# Mutating a minibinder against a DUF3795 protein

A phenylalanine in a target loop lay against both a helix and a loop of the starting binder, with a tyrosine a few residues away. The target was a DUF3795 domain-containing protein from a Deltaproteobacteria bacterium, and the minibinder had 69 residues. All structures and binding outcomes here were predicted by a model, and none was measured experimentally.

Target sequence: MIKLACCGDDCNFCPRYDATLNQDKQKLKEIAVLWQKIGWRENIDPPETLACYGCETFNRPCEYKVRECCIEKNIDNCGKCESYPCDKIEKAYEITQINIERYKDLLSKEEYEVFVKAFFSKKDNLDRVNREFKNKKKN

Starting binder: GLFTERQIDRLLEAYELAVGLIGDPEEAARHVAEQIVENGVASPEFVEEFAEAARRLSLDELREFLRAA

Predicted structure:
């Protein structure tokens, strides 16, 4: 079963979410190094600060503010929003297009393929959810 | 109260995962509570209050602590 973050990232491929659910501190340590290498963190942070407990918890505030919106509307992700796509999610798509090119040289091919699935597929994932959401309403 | 029952359920789930990662209940609670404060849901004083509660209380008692928060 696919588990999507509010913004459409795929938690099933996310190294942070997987390492957190498995309580794998050594993996979180490796993630901390990688995140610093690629510029997502300025420092090699303590491994527990790389944990992700899912969008339904009190993780760090959402950069795109879509998590807060989804919680307020009681929907799983932006694809189930009556107003999809909105300015907030479109901003996330714009940033994704920049990131796709930026990280090709910073990541191994294997790492990059995981990142594409986990972090760079928001629009594809949410468009699919939204099509299914709209189809269910056509009865 | 600061938290709905659903939020308490999710908070305690995160807390238990954090205990597995960190090992020390007091430090795990502090870590989770810092994120709650960062989200603007609780005041900075909550961090040490929850950490001290986690040192002393069972999971069921922590749930009651959060209900009273």
């Amino acid at each position: 079963m696919i588990k999507l973050a509010c913004c459409g990232d795929d938690c099933n491929f996310c190294p942070r979410y997987d390492a957190t659910l498995n309580q794998d501190k050594q993996k979180l340590k490796e993630i901390a190094v990688l995140w610093q290498k690629i510029g997502w963190r300025e420092n090699i942070d303590p491994p527990e600060t790389l944990a992700c407990y899912g969008c339904e918890t009190f993780n760090r505030p959402c950069e795109y503010k879509v998590r807060e919106c989804c919680i307020e509307k009681n929907i799983d992700n932006c694809g189930k929003c009556e107003s999809y796509p909105c300015d907030k999610i479109e901003k996330a798509y714009e940033i994704t297009q920049i990131n796709i090119e930026r990280y090709k040289d910073l990541l191994s091919k294997e790492e990059y393929e995981v990142f594409v699935k986990a972090f760079f597929s928001k629009k594809d994932n949410l468009d699919r959810v939204n099509r299914e959401f709209k189809n269910k309403k056509k009865n | 109260g600061l938290f709905t029952e659903r939020q308490i359920d999710r908070l305690l789930e995160a807390y238990e995962l954090a205990v597995g990662l960190i090992g020390d209940p007091e430090e795990a609670a502090r870590h989770v509570a810092e994120q709650i404060v960062e989200n603007g849901v609780a005041s900075p004083e909550f961090v040490e209050e929850f950490a001290e509660a986690a040192r002393r209380l069972s999971l069921d008692e922590l749930r009651e602590f959060l209900r009273a928060a």

Binder residues Phe3, Gln7, Leu11, Ile36 and Val41 surrounded target Phe58, while the binder's Ala14, Leu17 and His31 met target Tyr53. Each variant was made from, and compared with, the best binder so far, called the working design.

## Leucine 21 to tryptophan

In the Trp21 variant, predicted recognition of the target was poorer. On the binder's first helix, leucine had touched target Gln23, Lys25 and Leu28. Tryptophan also reached Thr20, Asp24 and Ala51, but the binder shifted, and its Phe3 and Gln7 left target Phe58. The bulky ring apparently gained local contact at the expense of fit elsewhere.

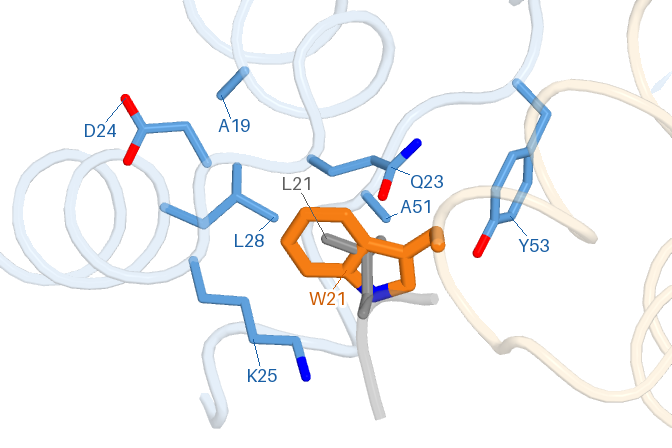
Leucine 21 (gray) to tryptophan (orange), with target residues including Gln23, Lys25 and Leu28 (blue). Throughout, dashed lines are the polar contacts of just the one model drawn; a bond that most other predictions lack is treated as absent in the text.

## Leucine 17 to glutamate

According to the prediction, the Glu17 variant bound far worse than the working design. This first-helix leucine had rested against target Leu21, Gln23 and Tyr53. With glutamate, the binder could not be placed reliably, perhaps because burying a charge on that largely nonpolar patch was costly.

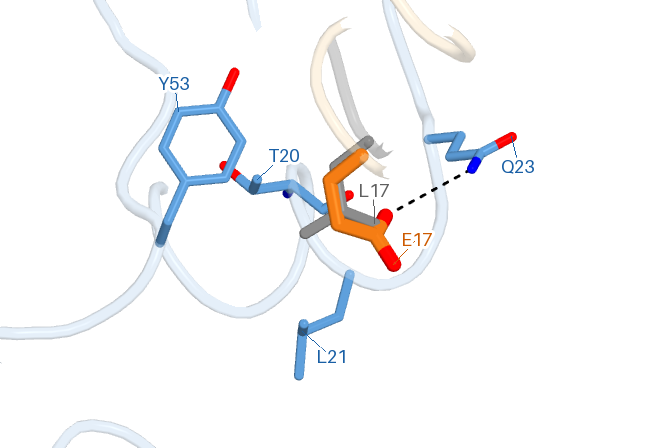
Leucine 17 to glutamate, with target Thr20, Leu21, Gln23 and Tyr53.

## Leucine 11 to tyrosine and alanine 18 to valine

With Tyr11 and Val18 in the first helix, modelled binding was greatly reduced. Leu11 had contacted target Phe58, and Ala18 had grazed target Tyr53. No dependable bound arrangement emerged. Both side chains grew, so either might have crowded the interface.

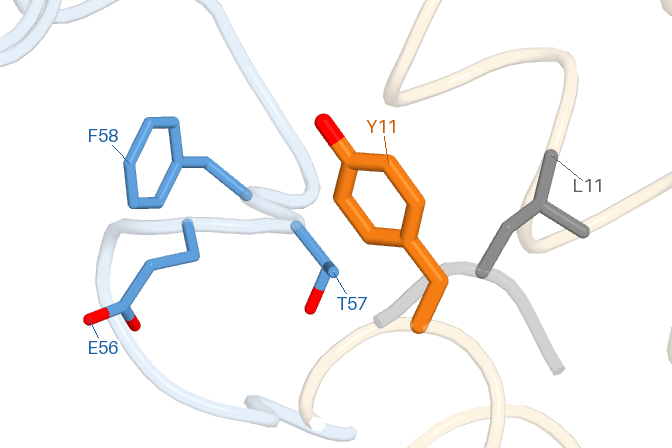
Leucine 11 to tyrosine, with target Glu56, Thr57 and Phe58.

## Valine 32 to isoleucine

Predicted binding went up with Ile32. Valine, on the second helix, had made no lasting target contact, whereas isoleucine reached target Tyr53. One extra carbon probably filled a gap beside the ring, outweighing the loss of binder His31's hydrogen bond to the target Glu48 backbone. This became the working design.

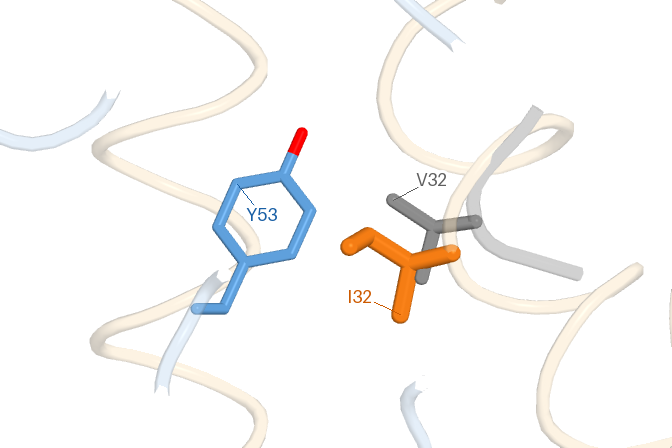
Valine 32 to isoleucine, with target Tyr53.

## Arginine 10 to glutamine and leucine 11 to methionine

Per the model, Gln10 with Met11 probably impaired recognition. Gln10 kept arginine's contact with target Glu56 and added Phe58, which Met11 touched as leucine had. However, binder Phe3 and Gln7 lost Phe58, and binder Ala18 lost target Tyr53, suggesting that the pair unsettled the first helix.

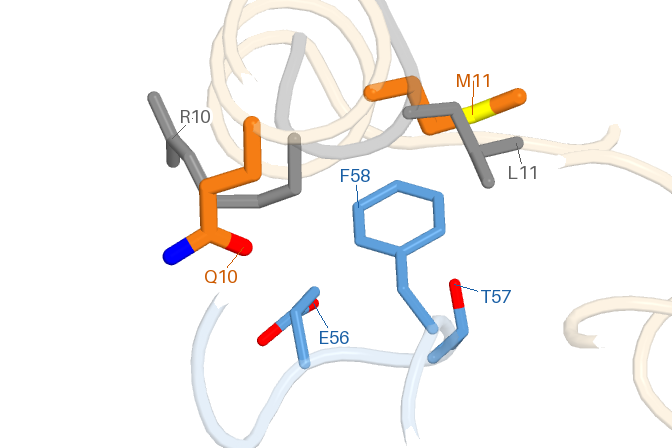
Arginine 10 to glutamine and leucine 11 to methionine, with target Glu56, Thr57 and Phe58.

## Leucine 17 to arginine and isoleucine 22 to tyrosine

In the variant carrying Arg17 and Tyr22, computed recognition was weaker. Arginine stayed against target Leu21 and Tyr53, possibly through its long hydrocarbon stem, and traded Gln23 for Thr20. Tyr22, late in the first helix, touched target Glu48 as isoleucine had. Binder His31 lost its hydrogen bond to Tyr53, which may have contributed.

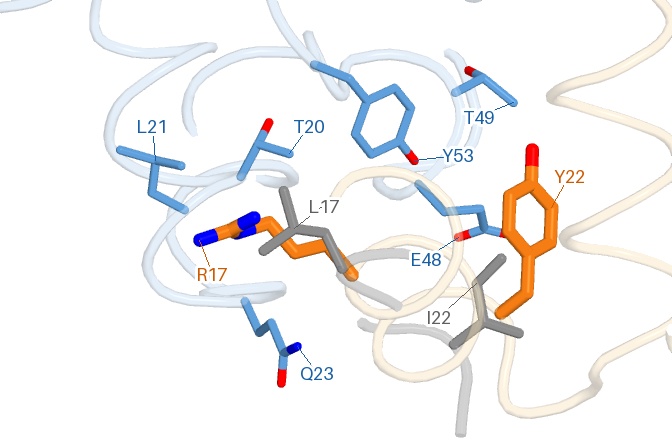
Leucine 17 to arginine and isoleucine 22 to tyrosine, with target Leu21, Glu48 and Tyr53.

## Alanine 14 to histidine and glycine 20 to serine

The variant with His14 and Ser20 was predicted to bind far worse than the working design. Histidine retained alanine's contact with target Tyr53, while serine lost glycine's faint touch on target Gln23. Beyond these first-helix positions, binder His31 left Tyr53 entirely and binder Leu21 left Gln23. The larger residue at 14 may have displaced His31, though it was not tested alone.

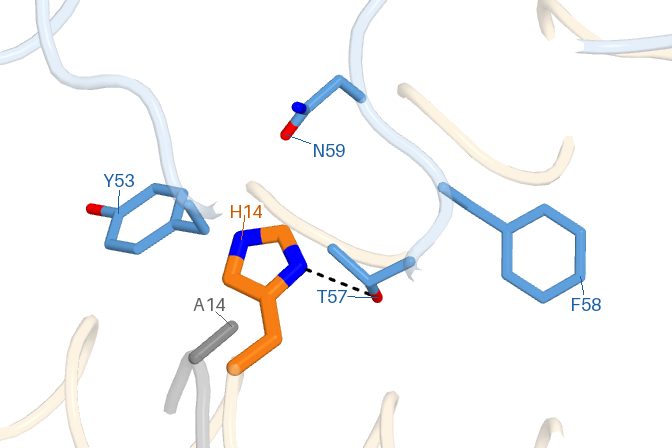
Alanine 14 to histidine, with target Tyr53, Thr57, Phe58 and Asn59.

## Arginine 6 to histidine and leucine 17 to aspartate

With His6 and Asp17 applied, expected binding was sharply reduced. Early in the first helix, Arg6 had hydrogen-bonded to target Asn74, but histidine only brushed target Glu56. Aspartate kept target Leu21 and Tyr53 but lost Gln23. Either the missing bond or a charge on nonpolar surface could have been responsible.

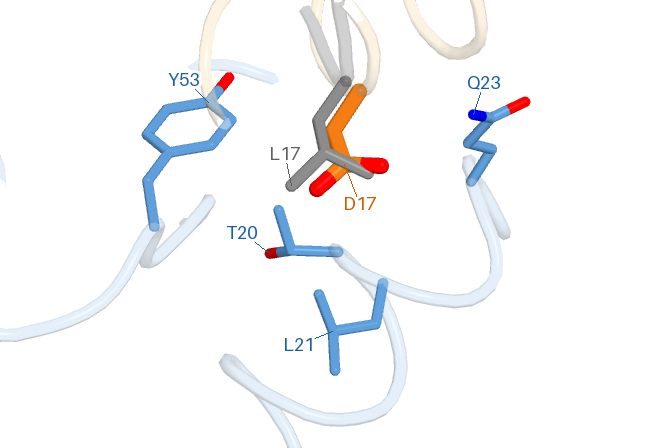
Leucine 17 to aspartate, with target Thr20, Leu21, Gln23 and Tyr53.

## Glutamine 7 to phenylalanine and glutamate 38 to aspartate

Modelled binding went down with Phe7 and Asp38. Position 7, on the first helix, moved from target Phe58 to Glu56, and the shortened position 38, on the second, lost target Pro61. The binder shifted toward target Ile75 and Asp76. Those new contacts seemingly did not repay losses at target Phe58, Glu48 and Tyr53.

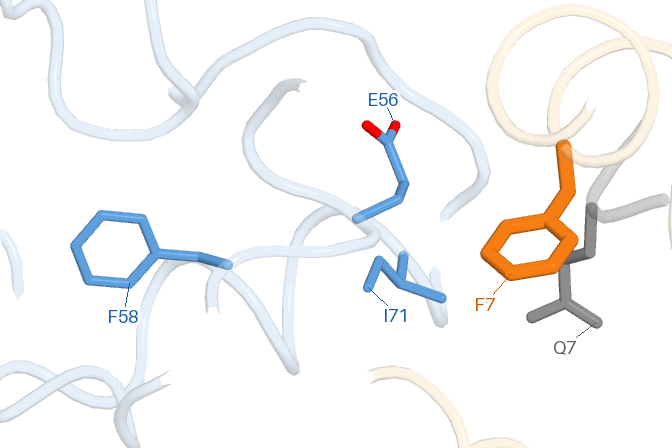
Glutamine 7 to phenylalanine, with target Glu56, Phe58 and Ile71.

## Aspartate 24 to serine and glutamine 35 to tyrosine

The model indicated that Ser24 with Tyr35 probably enhanced recognition. On the second helix, Gln35 had touched target Asn59, while tyrosine spread across Phe58, Asn59 and Arg60. Loop position 24 had no stable target contact before or after. A broad ring covering the target loop was a plausible explanation, although the mutations were not separated. Both joined Ile32 in the working design.

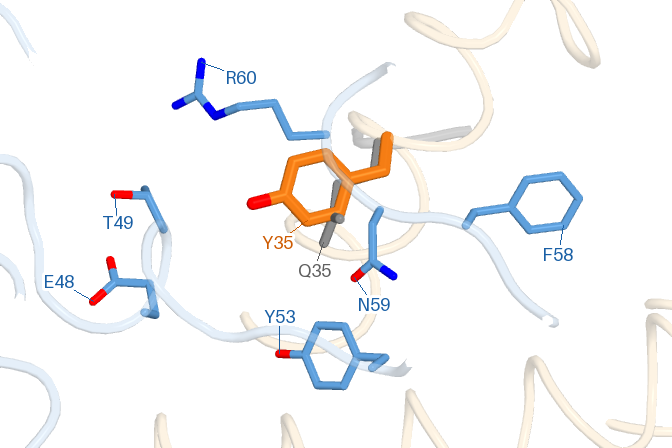
Glutamine 35 to tyrosine, with target Phe58, Asn59 and Arg60.

## Tyrosine 35 to arginine

In the Arg35 variant, predicted recognition was poorer. Arginine hydrogen-bonded to target Asn59 and the Ala51 backbone and lay against Tyr53 and Phe58, but gave up tyrosine's contact with Arg60. Hydrogen bonds must repay the cost of shedding water, and these apparently offered less than the ring's packing.

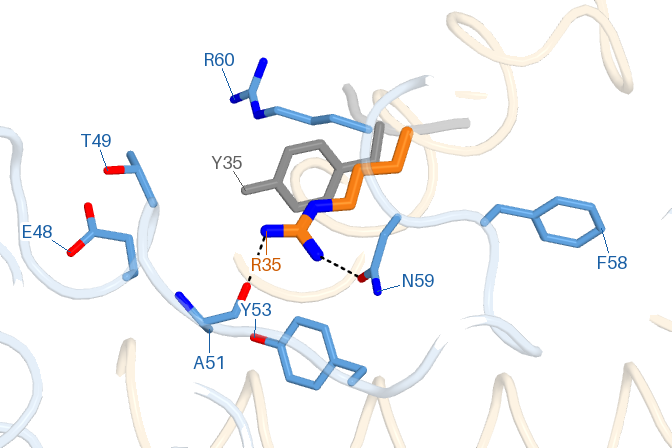
Tyrosine 35 to arginine, with target Ala51, Tyr53, Phe58, Asn59 and Arg60.

## Asparagine 39 to serine

According to the prediction, the Ser39 variant bound about as well as the working design. This second-helix position still touched target Phe58 but lost hydrogen bonds to Arg67 and the Asn59 backbone. New bonds from the backbone of binder residues 10 and 11 to target Thr57 may have compensated. Asparagine was retained.

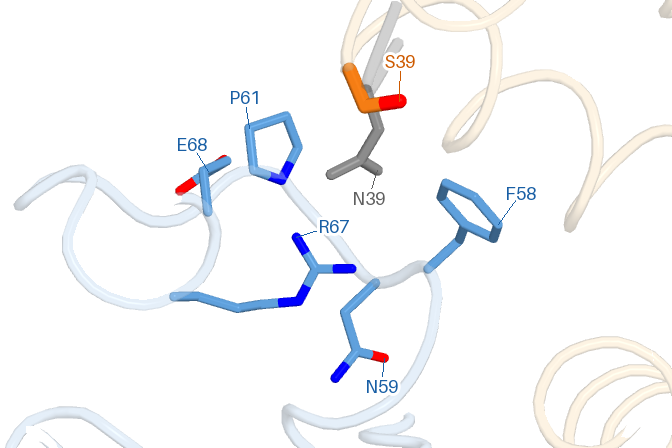
Asparagine 39 to serine, with target Phe58, Asn59 and Arg67.

## Glutamate 16 to glutamine and isoleucine 22 to methionine

With Gln16 and Met22 in the first helix, computed binding was roughly maintained. Glutamine lost glutamate's marginal contact with target Gln23, as binder Leu17 also stopped packing there, and methionine took isoleucine's place against target Glu48. Both positions seemed to tolerate conservative changes, but neither mutation was kept.

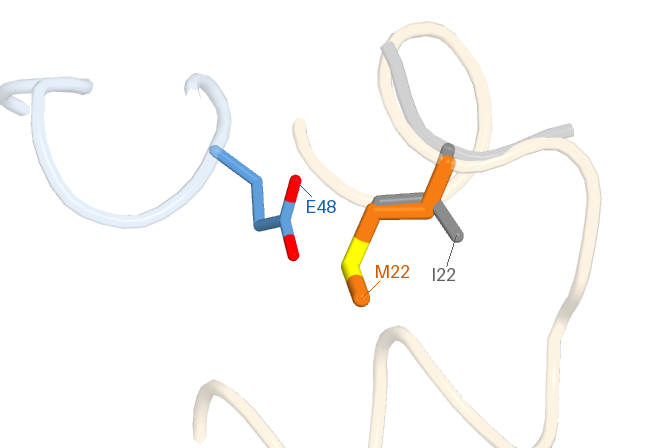
Isoleucine 22 to methionine, with target Glu48.

## Alanine 14 to glycine and leucine 17 to asparagine

Predicted binding fell steeply with Gly14 and Asn17. Glycine only skimmed target Tyr53, where alanine had packed. Asparagine touched target Thr20 and Tyr53 but lost Leu21 and Gln23, and binder His31 again lost its bond to Tyr53. Removing nonpolar surface probably loosened this patch, and both new residues also tend to destabilize helices.

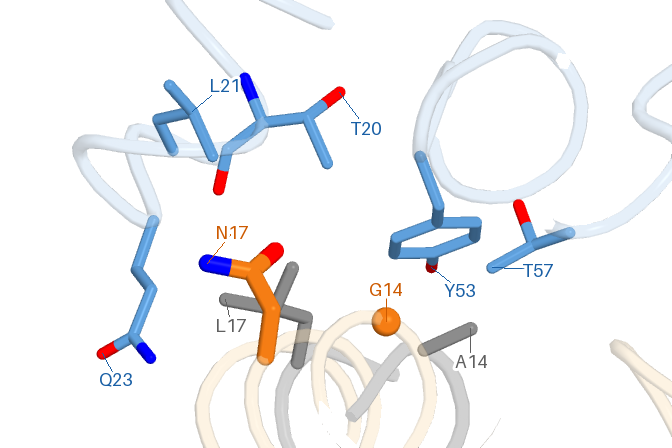
Alanine 14 to glycine and leucine 17 to asparagine, with target Thr20, Leu21, Gln23 and Tyr53.

## Arginine 10 to histidine and glutamate 38 to glutamine

Per the model, His10 with Gln38 probably improved recognition. Histidine kept arginine's contact with target Glu56 and added Thr57, while glutamine lay against target Pro61 as glutamate had. Binder Leu17 no longer packed against target Gln23. These modest changes did not clearly explain the gain or show which mutation supplied it. Both were carried forward.

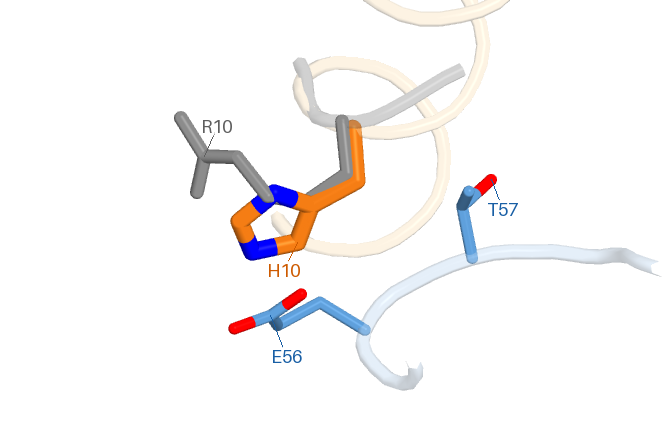
Arginine 10 to histidine, with target Glu56 and Thr57.

## Isoleucine 32 to methionine

In the Met32 variant, modelled recognition was poorer. Methionine failed to hold isoleucine's contact with target Tyr53, and binder His31 lost both Tyr53 and Glu48, despite new first-helix contacts with target Thr20 and Thr57. Isoleucine probably combined the reach that valine lacked with a firmer shape than methionine.

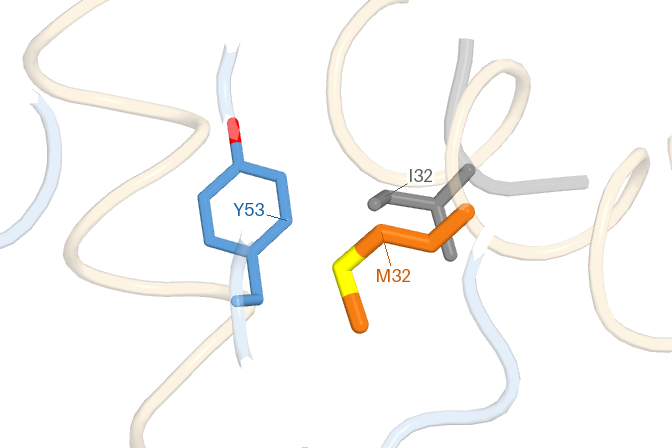
Isoleucine 32 to methionine, with target Tyr53.

## The final design

The best design combined arginine 10 to histidine, aspartate 24 to serine, valine 32 to isoleucine, glutamine 35 to tyrosine and glutamate 38 to glutamine. It was predicted to bind far better than the starting binder, with a confidently modelled interface.

Final binder: GLFTERQIDHLLEAYELAVGLIGSPEEAARHIAEYIVQNGVASPEFVEEFAEAARRLSLDELREFLRAA

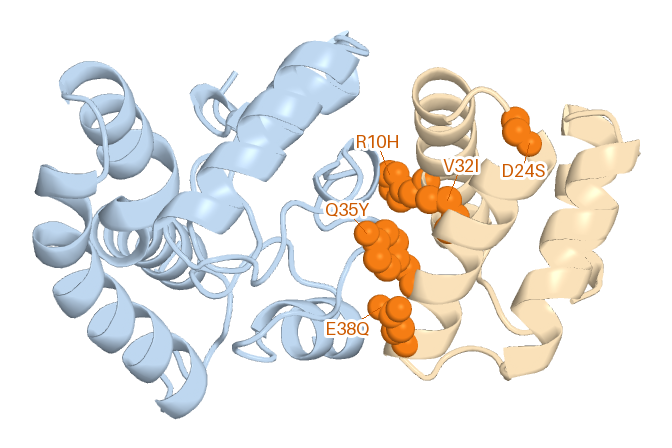
The final complex, with the target pale blue, the binder pale orange and mutated side chains as orange spheres.

## What this target wanted from a binder

The predictions favored close packing around target Tyr53 and Phe58. At Tyr53, that meant a small alanine at binder position 14, nonpolar leucine at 17, branched isoleucine at 32 and a hydrogen-bonding histidine at 31. At Phe58, it meant the binder's nonpolar Phe3, Leu11, Ile36 and Val41, with tyrosine preferred over arginine at 35. Binder His10 and Gln38 were favored as a pair, while position 39 tolerated serine and 22 tolerated methionine.

The predictions disfavored tryptophan at binder position 21 and every variant with a charged or polar residue at 17. Paired mutations also argued against resizing Ala14 or replacing Leu11. Extra contacts generally brought no predicted benefit when they shifted the binder or broke the bond between its His31 and target Tyr53.